# Side-chain changes in a minibinder against a bacterial cytoskeletal protein

A methionine in the last strand of the binding site offers a flexible, nonpolar surface amid several charged residues. It belongs to the target, a polymer-forming cytoskeletal protein from a Bdellovibrionales bacterium.

Target sequence: MVREVSFPTLIAEATRLAGDVTFSSTAHVFGVVEGDVLQHALEPLQVGKSGWIHGNIRSQGTVVIEGRVDGDVVSTTRIQLLPTATVRGRLQAPSIQIRAGAIFEGEMQMSAGLARPVLKAAA

Starting minibinder, 78 residues: PRLRRLAFAVYYDERPRPDGTVTPYFRNRRPAADIEVTRVGPDGVRIVAVDPDDPDRVFLYDDGGERLLTRAEFDALQ

All structures and binding effects described here were computed, and confirming them would take experiments.

Initially, the binder's fourth strand paired with the target's backbone from P94 to I98, placing its V37 and R39 against that methionine, M110. Its third strand lay along the target's G106 to M108. Each variant was made from, and compared with, the best design so far; mutated positions always refer to the binder.

## 1. Positions 24, 37 and 39

Changing P to L at position 24, V to A at 37 and R to F at 39 was predicted to boost binding. Unlike proline, leucine has a backbone NH to donate, and L24 hydrogen-bonded to the backbone of target M108 while packing against M108 and M110. The smaller A37 gave up target M108, and F39 added target A112 to the arginine's contacts.

The pose shifted, and binder V22 gained a backbone bond to target M110. Longer strand pairing plausibly helped, although no mutation was isolated. All three were carried forward.

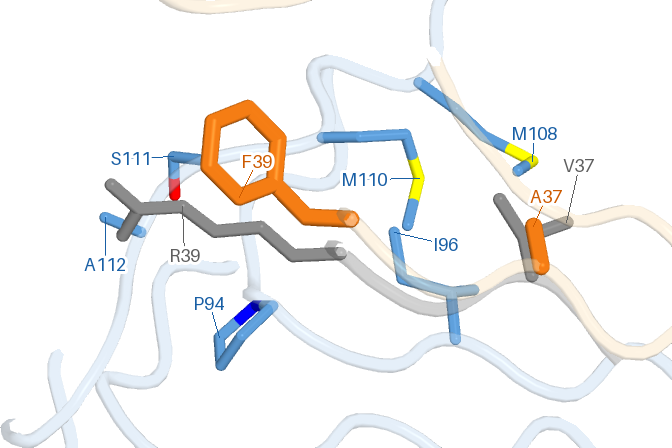
R to F at 39 and V to A at 37 near target P94, I96 and M110, with old side chains gray, new ones orange and target residues blue. These views use one predicted model apiece and draw its polar contacts as dashes; the text counts only contacts that most of the models share.

## 2. Positions 24, 25 and 26

With L to K at position 24, Y to Q at 25 and F to Q at 26, the variant ranked far lower and could not be placed reliably. L24 and F26 had together covered the target's I98, F104, M108 and M110, a nonpolar patch that probably suited polar replacements poorly.

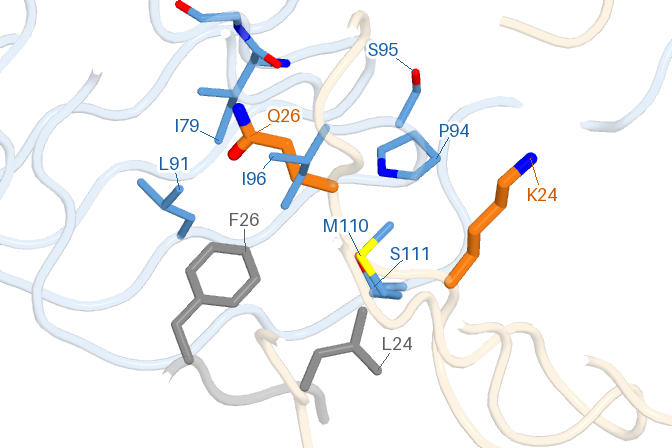
F to Q at 26 and L to K at 24, overlaid on the earlier pose with target L91, I96 and M110.

## 3. Position 34

The single mutation D to L at position 34 was predicted to diminish binding sharply, leaving no dependable pose. The aspartate had formed a salt bridge with target R99 and a hydrogen bond to the backbone of A100. Leucine's side chain can do neither, which likely explains the loss.

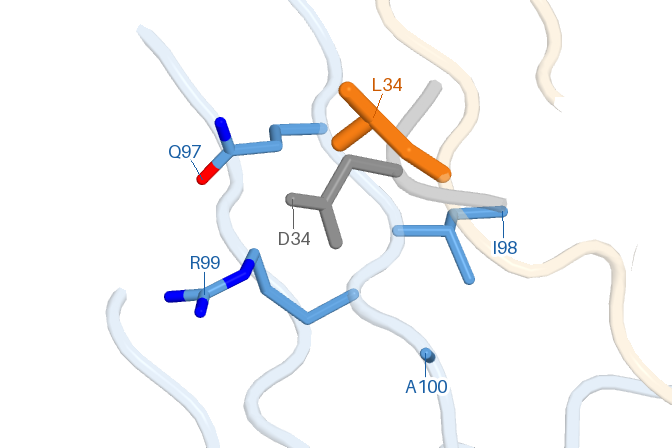
D to L at 34 beside target R99 and A100.

## 4. Positions 17 and 39

Replacing R with D at position 17 and F with L at 39 gave a variant that came out behind in the prediction. R17 had only grazed target Q109, and D17 made no lasting contact. L39 retained the phenylalanine's partners, while binder P52 left target A100. These modest differences did not clearly explain the result.

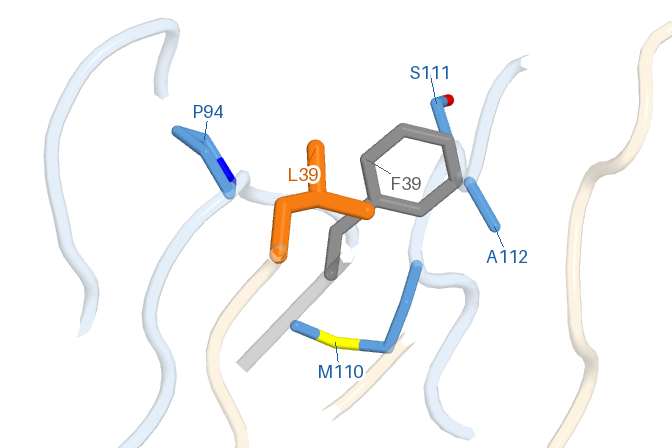
F to L at 39 near target P94 and M110 to A112, with the old binder overlaid on the new pose.

## 5. Positions 21, 29 and 38

A variant combining T to V at position 21, R to N at 29 and T to V at 38 was expected to be a much weaker binder. Its placement was uncertain. T21 had rested on target S111 and T38 had scarcely met the target, whereas R29 had bonded to the backbone of target F104 and paired with E105. Removing that charge was one possible cause.

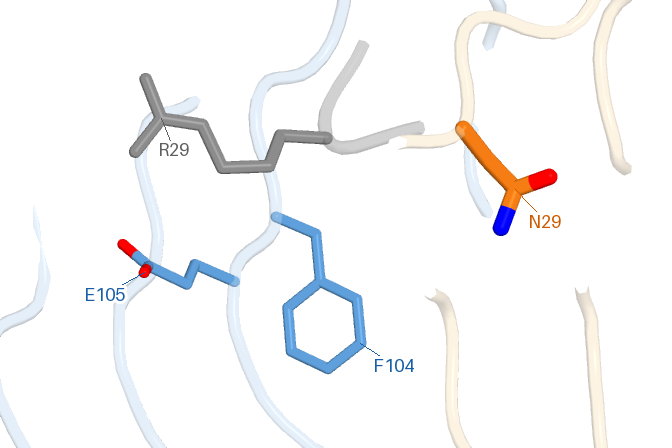
R to N at 29, overlaid on the earlier pose by target F104 and E105.

## 6. Positions 26, 29 and 31

F to L at position 26, R to V at 29 and P to F at 31 together ranked far lower, with no convincing complex. The mutations shrank the side chain facing target I98, F104 and M108, removed the charge opposite E105, and replaced a proline whose backbone had bonded to target G101. Their effects could not be separated.

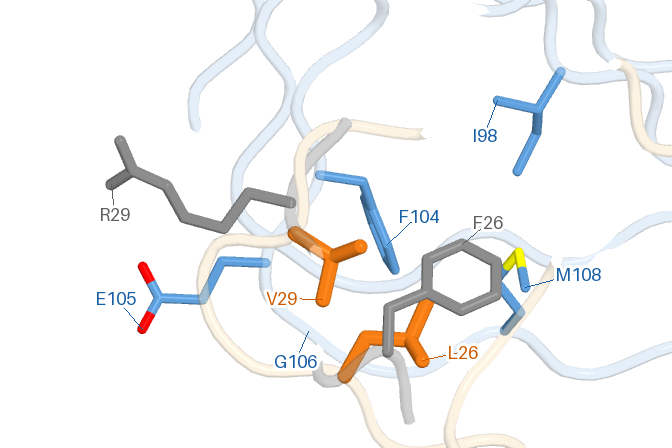
F to L at 26 and R to V at 29 with target I98, F104, E105 and M108.

## 7. Position 35

Exchanging I for L at position 35 left the variant far behind in the prediction and without a reliable pose. I35 had made a backbone hydrogen bond with target I98, which leucine could also make, so the contacts offered no explanation. Isoleucine's β-branching favors strands and may have supported the pairing.

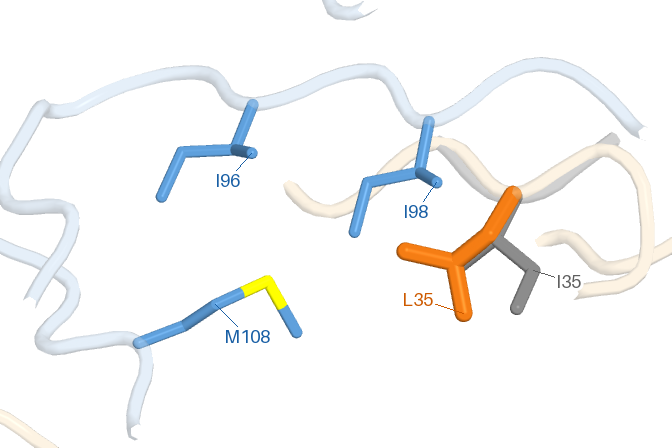
I to L at 35 near target I96, I98 and M108.

## 8. Positions 29 and 36

Mutating R to M at position 29 and E to Y at 36 was predicted to diminish binding. M29 kept the backbone bond to target F104 and packed on I98 and F104, but lost the salt bridge to E105. Y36 still lay against target Q97, without the glutamate's salt bridge to R78 or hydrogen bonds to S95 and Q97. The new packing apparently did not repay the lost polar interactions.

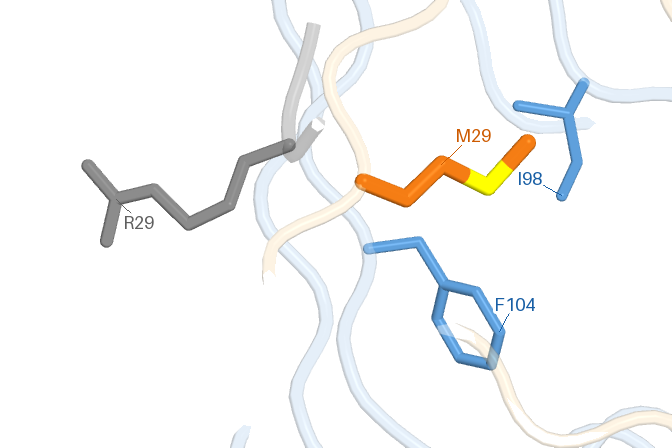
R to M at 29 by target I98 and F104, with the old binder overlaid on the new pose.

## 9. Positions 24, 32 and 36

The variant with L to Y at position 24, A to V at 32 and E to R at 36 ranked much lower, and its binding mode was unresolved. A32 had merely brushed target A100. More plausibly, R36 was repelled by target R78, the glutamate's former partner, or Y24 crowded the target's methionines.

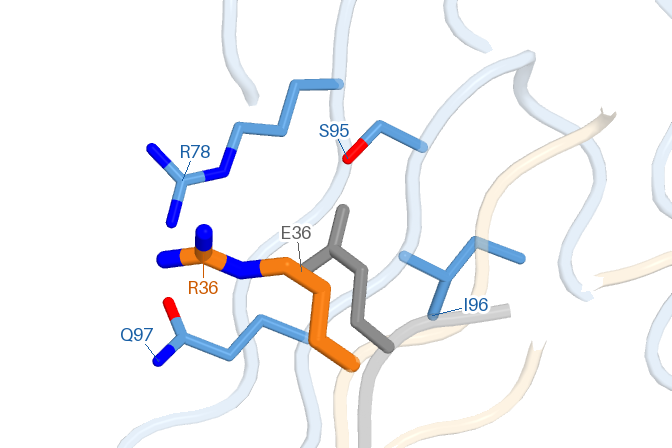
E to R at 36 with target R78, S95 and Q97.

## 10. Positions 36, 37 and 39

A steep drop in binding was predicted for E to T at position 36, A to Y at 37 and F to V at 39. No trustworthy pose emerged. Threonine lacked the charge to pair with target R78, tyrosine may have been too large beside M110, and valine offered less surface to P94 and A112.

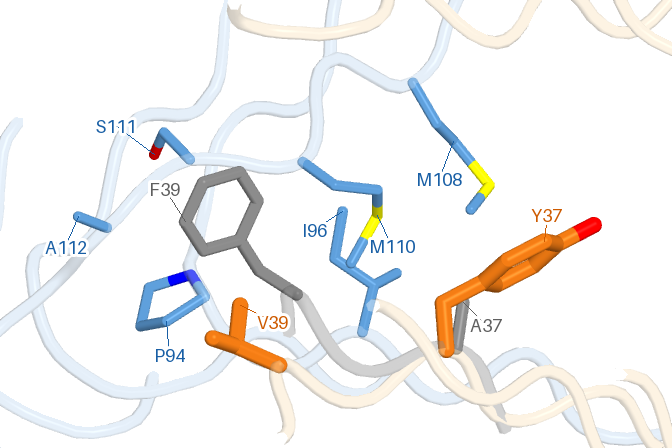
F to V at 39 and A to Y at 37, overlaid on the earlier pose near target P94, I96 and M110.

## 11. Positions 26, 30 and 37

With F to L at position 26, R to K at 30 and A to G at 37, the design was expected to be a weaker binder. L26 kept target F104 and gained a backbone bond to G106, but lost I98 and M108. K30 lost the arginine's hold on target G101 and I103, and G37 no longer touched M110. Binder V22 also lost its backbone bond, suggesting a generally looser fit.

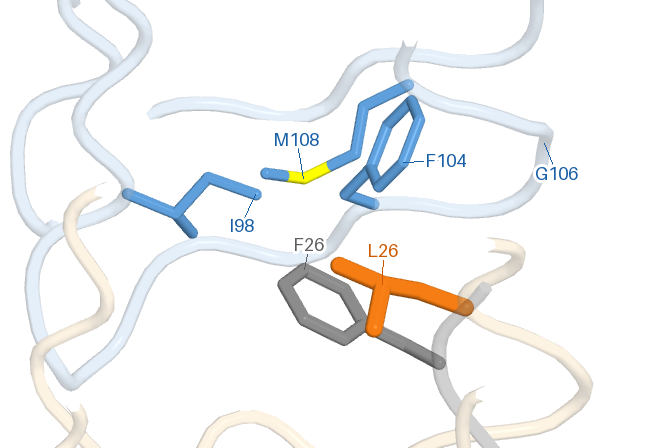
F to L at 26 among target I98, F104, G106 and M108.

## 12. Positions 37 and 39

Substituting A with D at position 37 and F with V at 39 put the variant far behind in the prediction, with no credible placement. A charge beside nonpolar target M110 was probably costly, although V39, shared with variant 10, could also have been responsible.

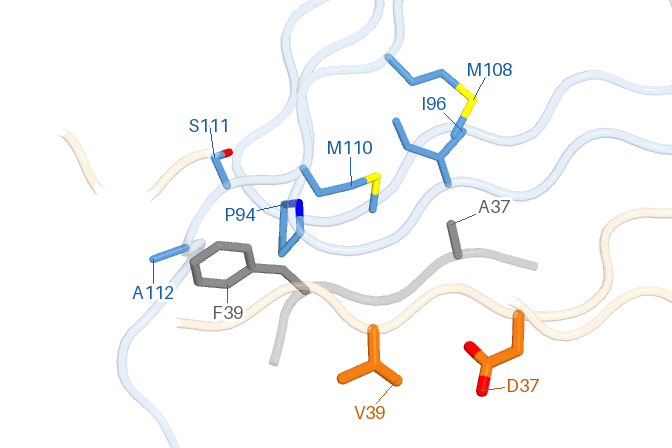
F to V at 39 and A to D at 37, overlaid on the earlier pose by target P94, M108 and M110.

## 13. Positions 22 and 38

V to D at position 22 with T to I at 38 ranked far lower and yielded no settled pose. V22 had paired with the backbone of target M110, and aspartate, a poor strand former, may have unsettled that pairing. T38 had made little contact, but this variant and variant 5 both replaced it, so it could not be assumed dispensable.

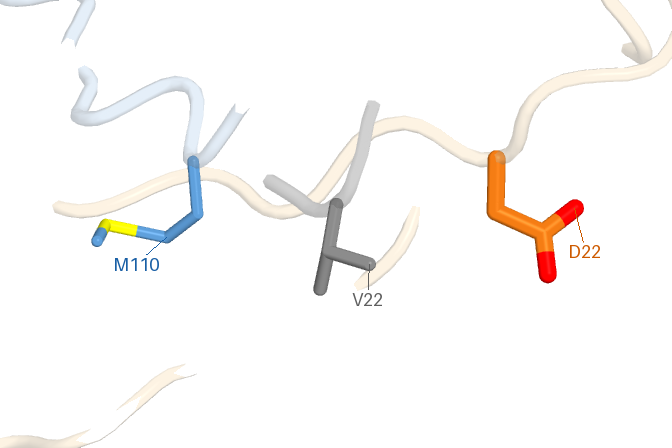
V to D at 22, overlaid on the earlier pose next to target M110.

## 14. Positions 25 and 44

Changing Y to R at position 25 and G to R at 44 was predicted to boost binding greatly. The tyrosine's hydrogen bond to target E107 became a salt bridge, with packing preserved, and binder T21 gained contact with target Q109. Position 44 had no persistent target contact before or after. The new charge pair was the likelier cause, though R44 may have acted indirectly. Both mutations were kept.

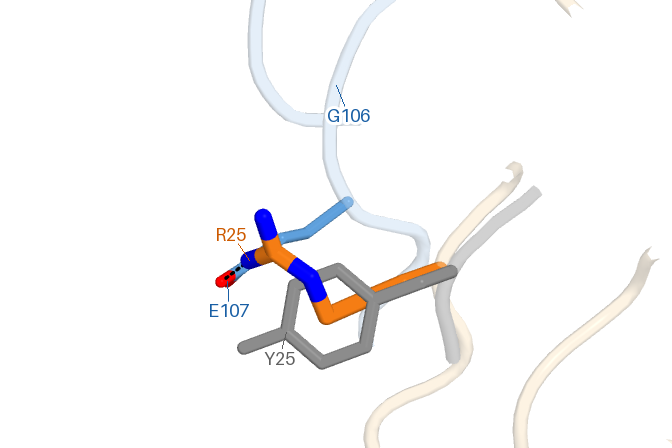
Y to R at 25 beside target G106 and E107.

## 15. Positions 24 and 42

L to W at position 24 and P to M at 42 came out far behind in the prediction, without a well-defined complex. Tryptophan may have overfilled leucine's place against target M108 and M110. P42 had no steady hold on the target but might have shaped its own loop.

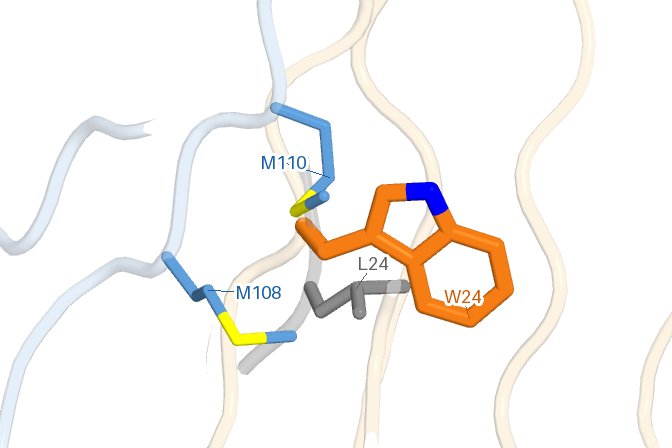
L to W at 24 with target M108 and M110.

## 16. Position 39

The mutation F to Y at position 39 ranked higher and was retained. Y39 preserved the backbone bond to target P94 and the packing on P94, M110, S111 and A112. The added hydroxyl formed no identified bond, so the contacts left the gain unexplained.

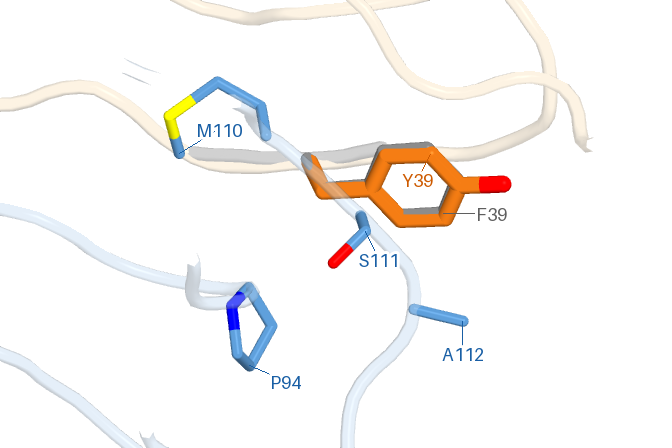
F to Y at 39 against target P94, M110, S111 and A112.

## What the predictions favored

Variant 16 was the best overall, ranking far above the start with a confidently modelled interface. It carried L24, R25, A37, Y39 and R44.

Final sequence: PRLRRLAFAVYYDERPRPDGTVTLRFRNRRPAADIEATYVGPDRVRIVAVDPDDPDRVFLYDDGGERLLTRAEFDALQ

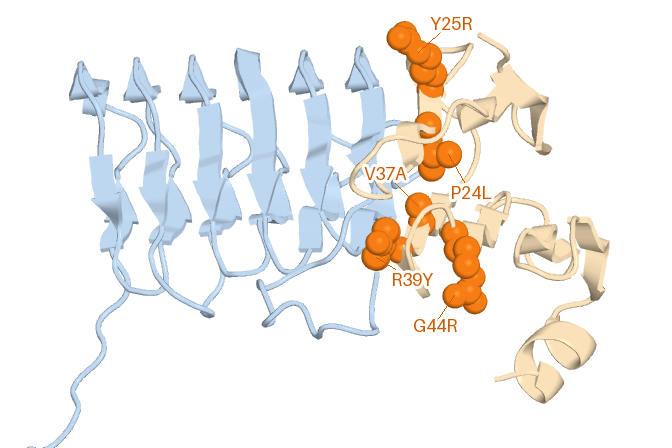
The final complex, with the target pale blue, the binder pale orange and side chains that differ from the start as orange spheres.

The predictions favored a binder that paired with two target strands, through V22 and L24 on one side and I35, A37 and Y39 on the other. The target's nonpolar patch around M108 and M110 was best served by leucine at 24, phenylalanine at 26, a small alanine at 37 and an aromatic residue, preferably tyrosine, at 39. Around it, the favored charges were complementary: binder R25 and R29 opposite target E107 and E105, and binder D34 and E36 opposite target R99 and R78. Binder R30 and P31 held the target's loop at G101.

The clearest changes to avoid were leucine at 34 or 35, each tested alone. Evidence from combined mutations also argued, less firmly, against charged or bulky aromatic residues at 24 and 37, aspartate at 22, smaller side chains at 26 and 39, and loss of the charges at 29 and 36.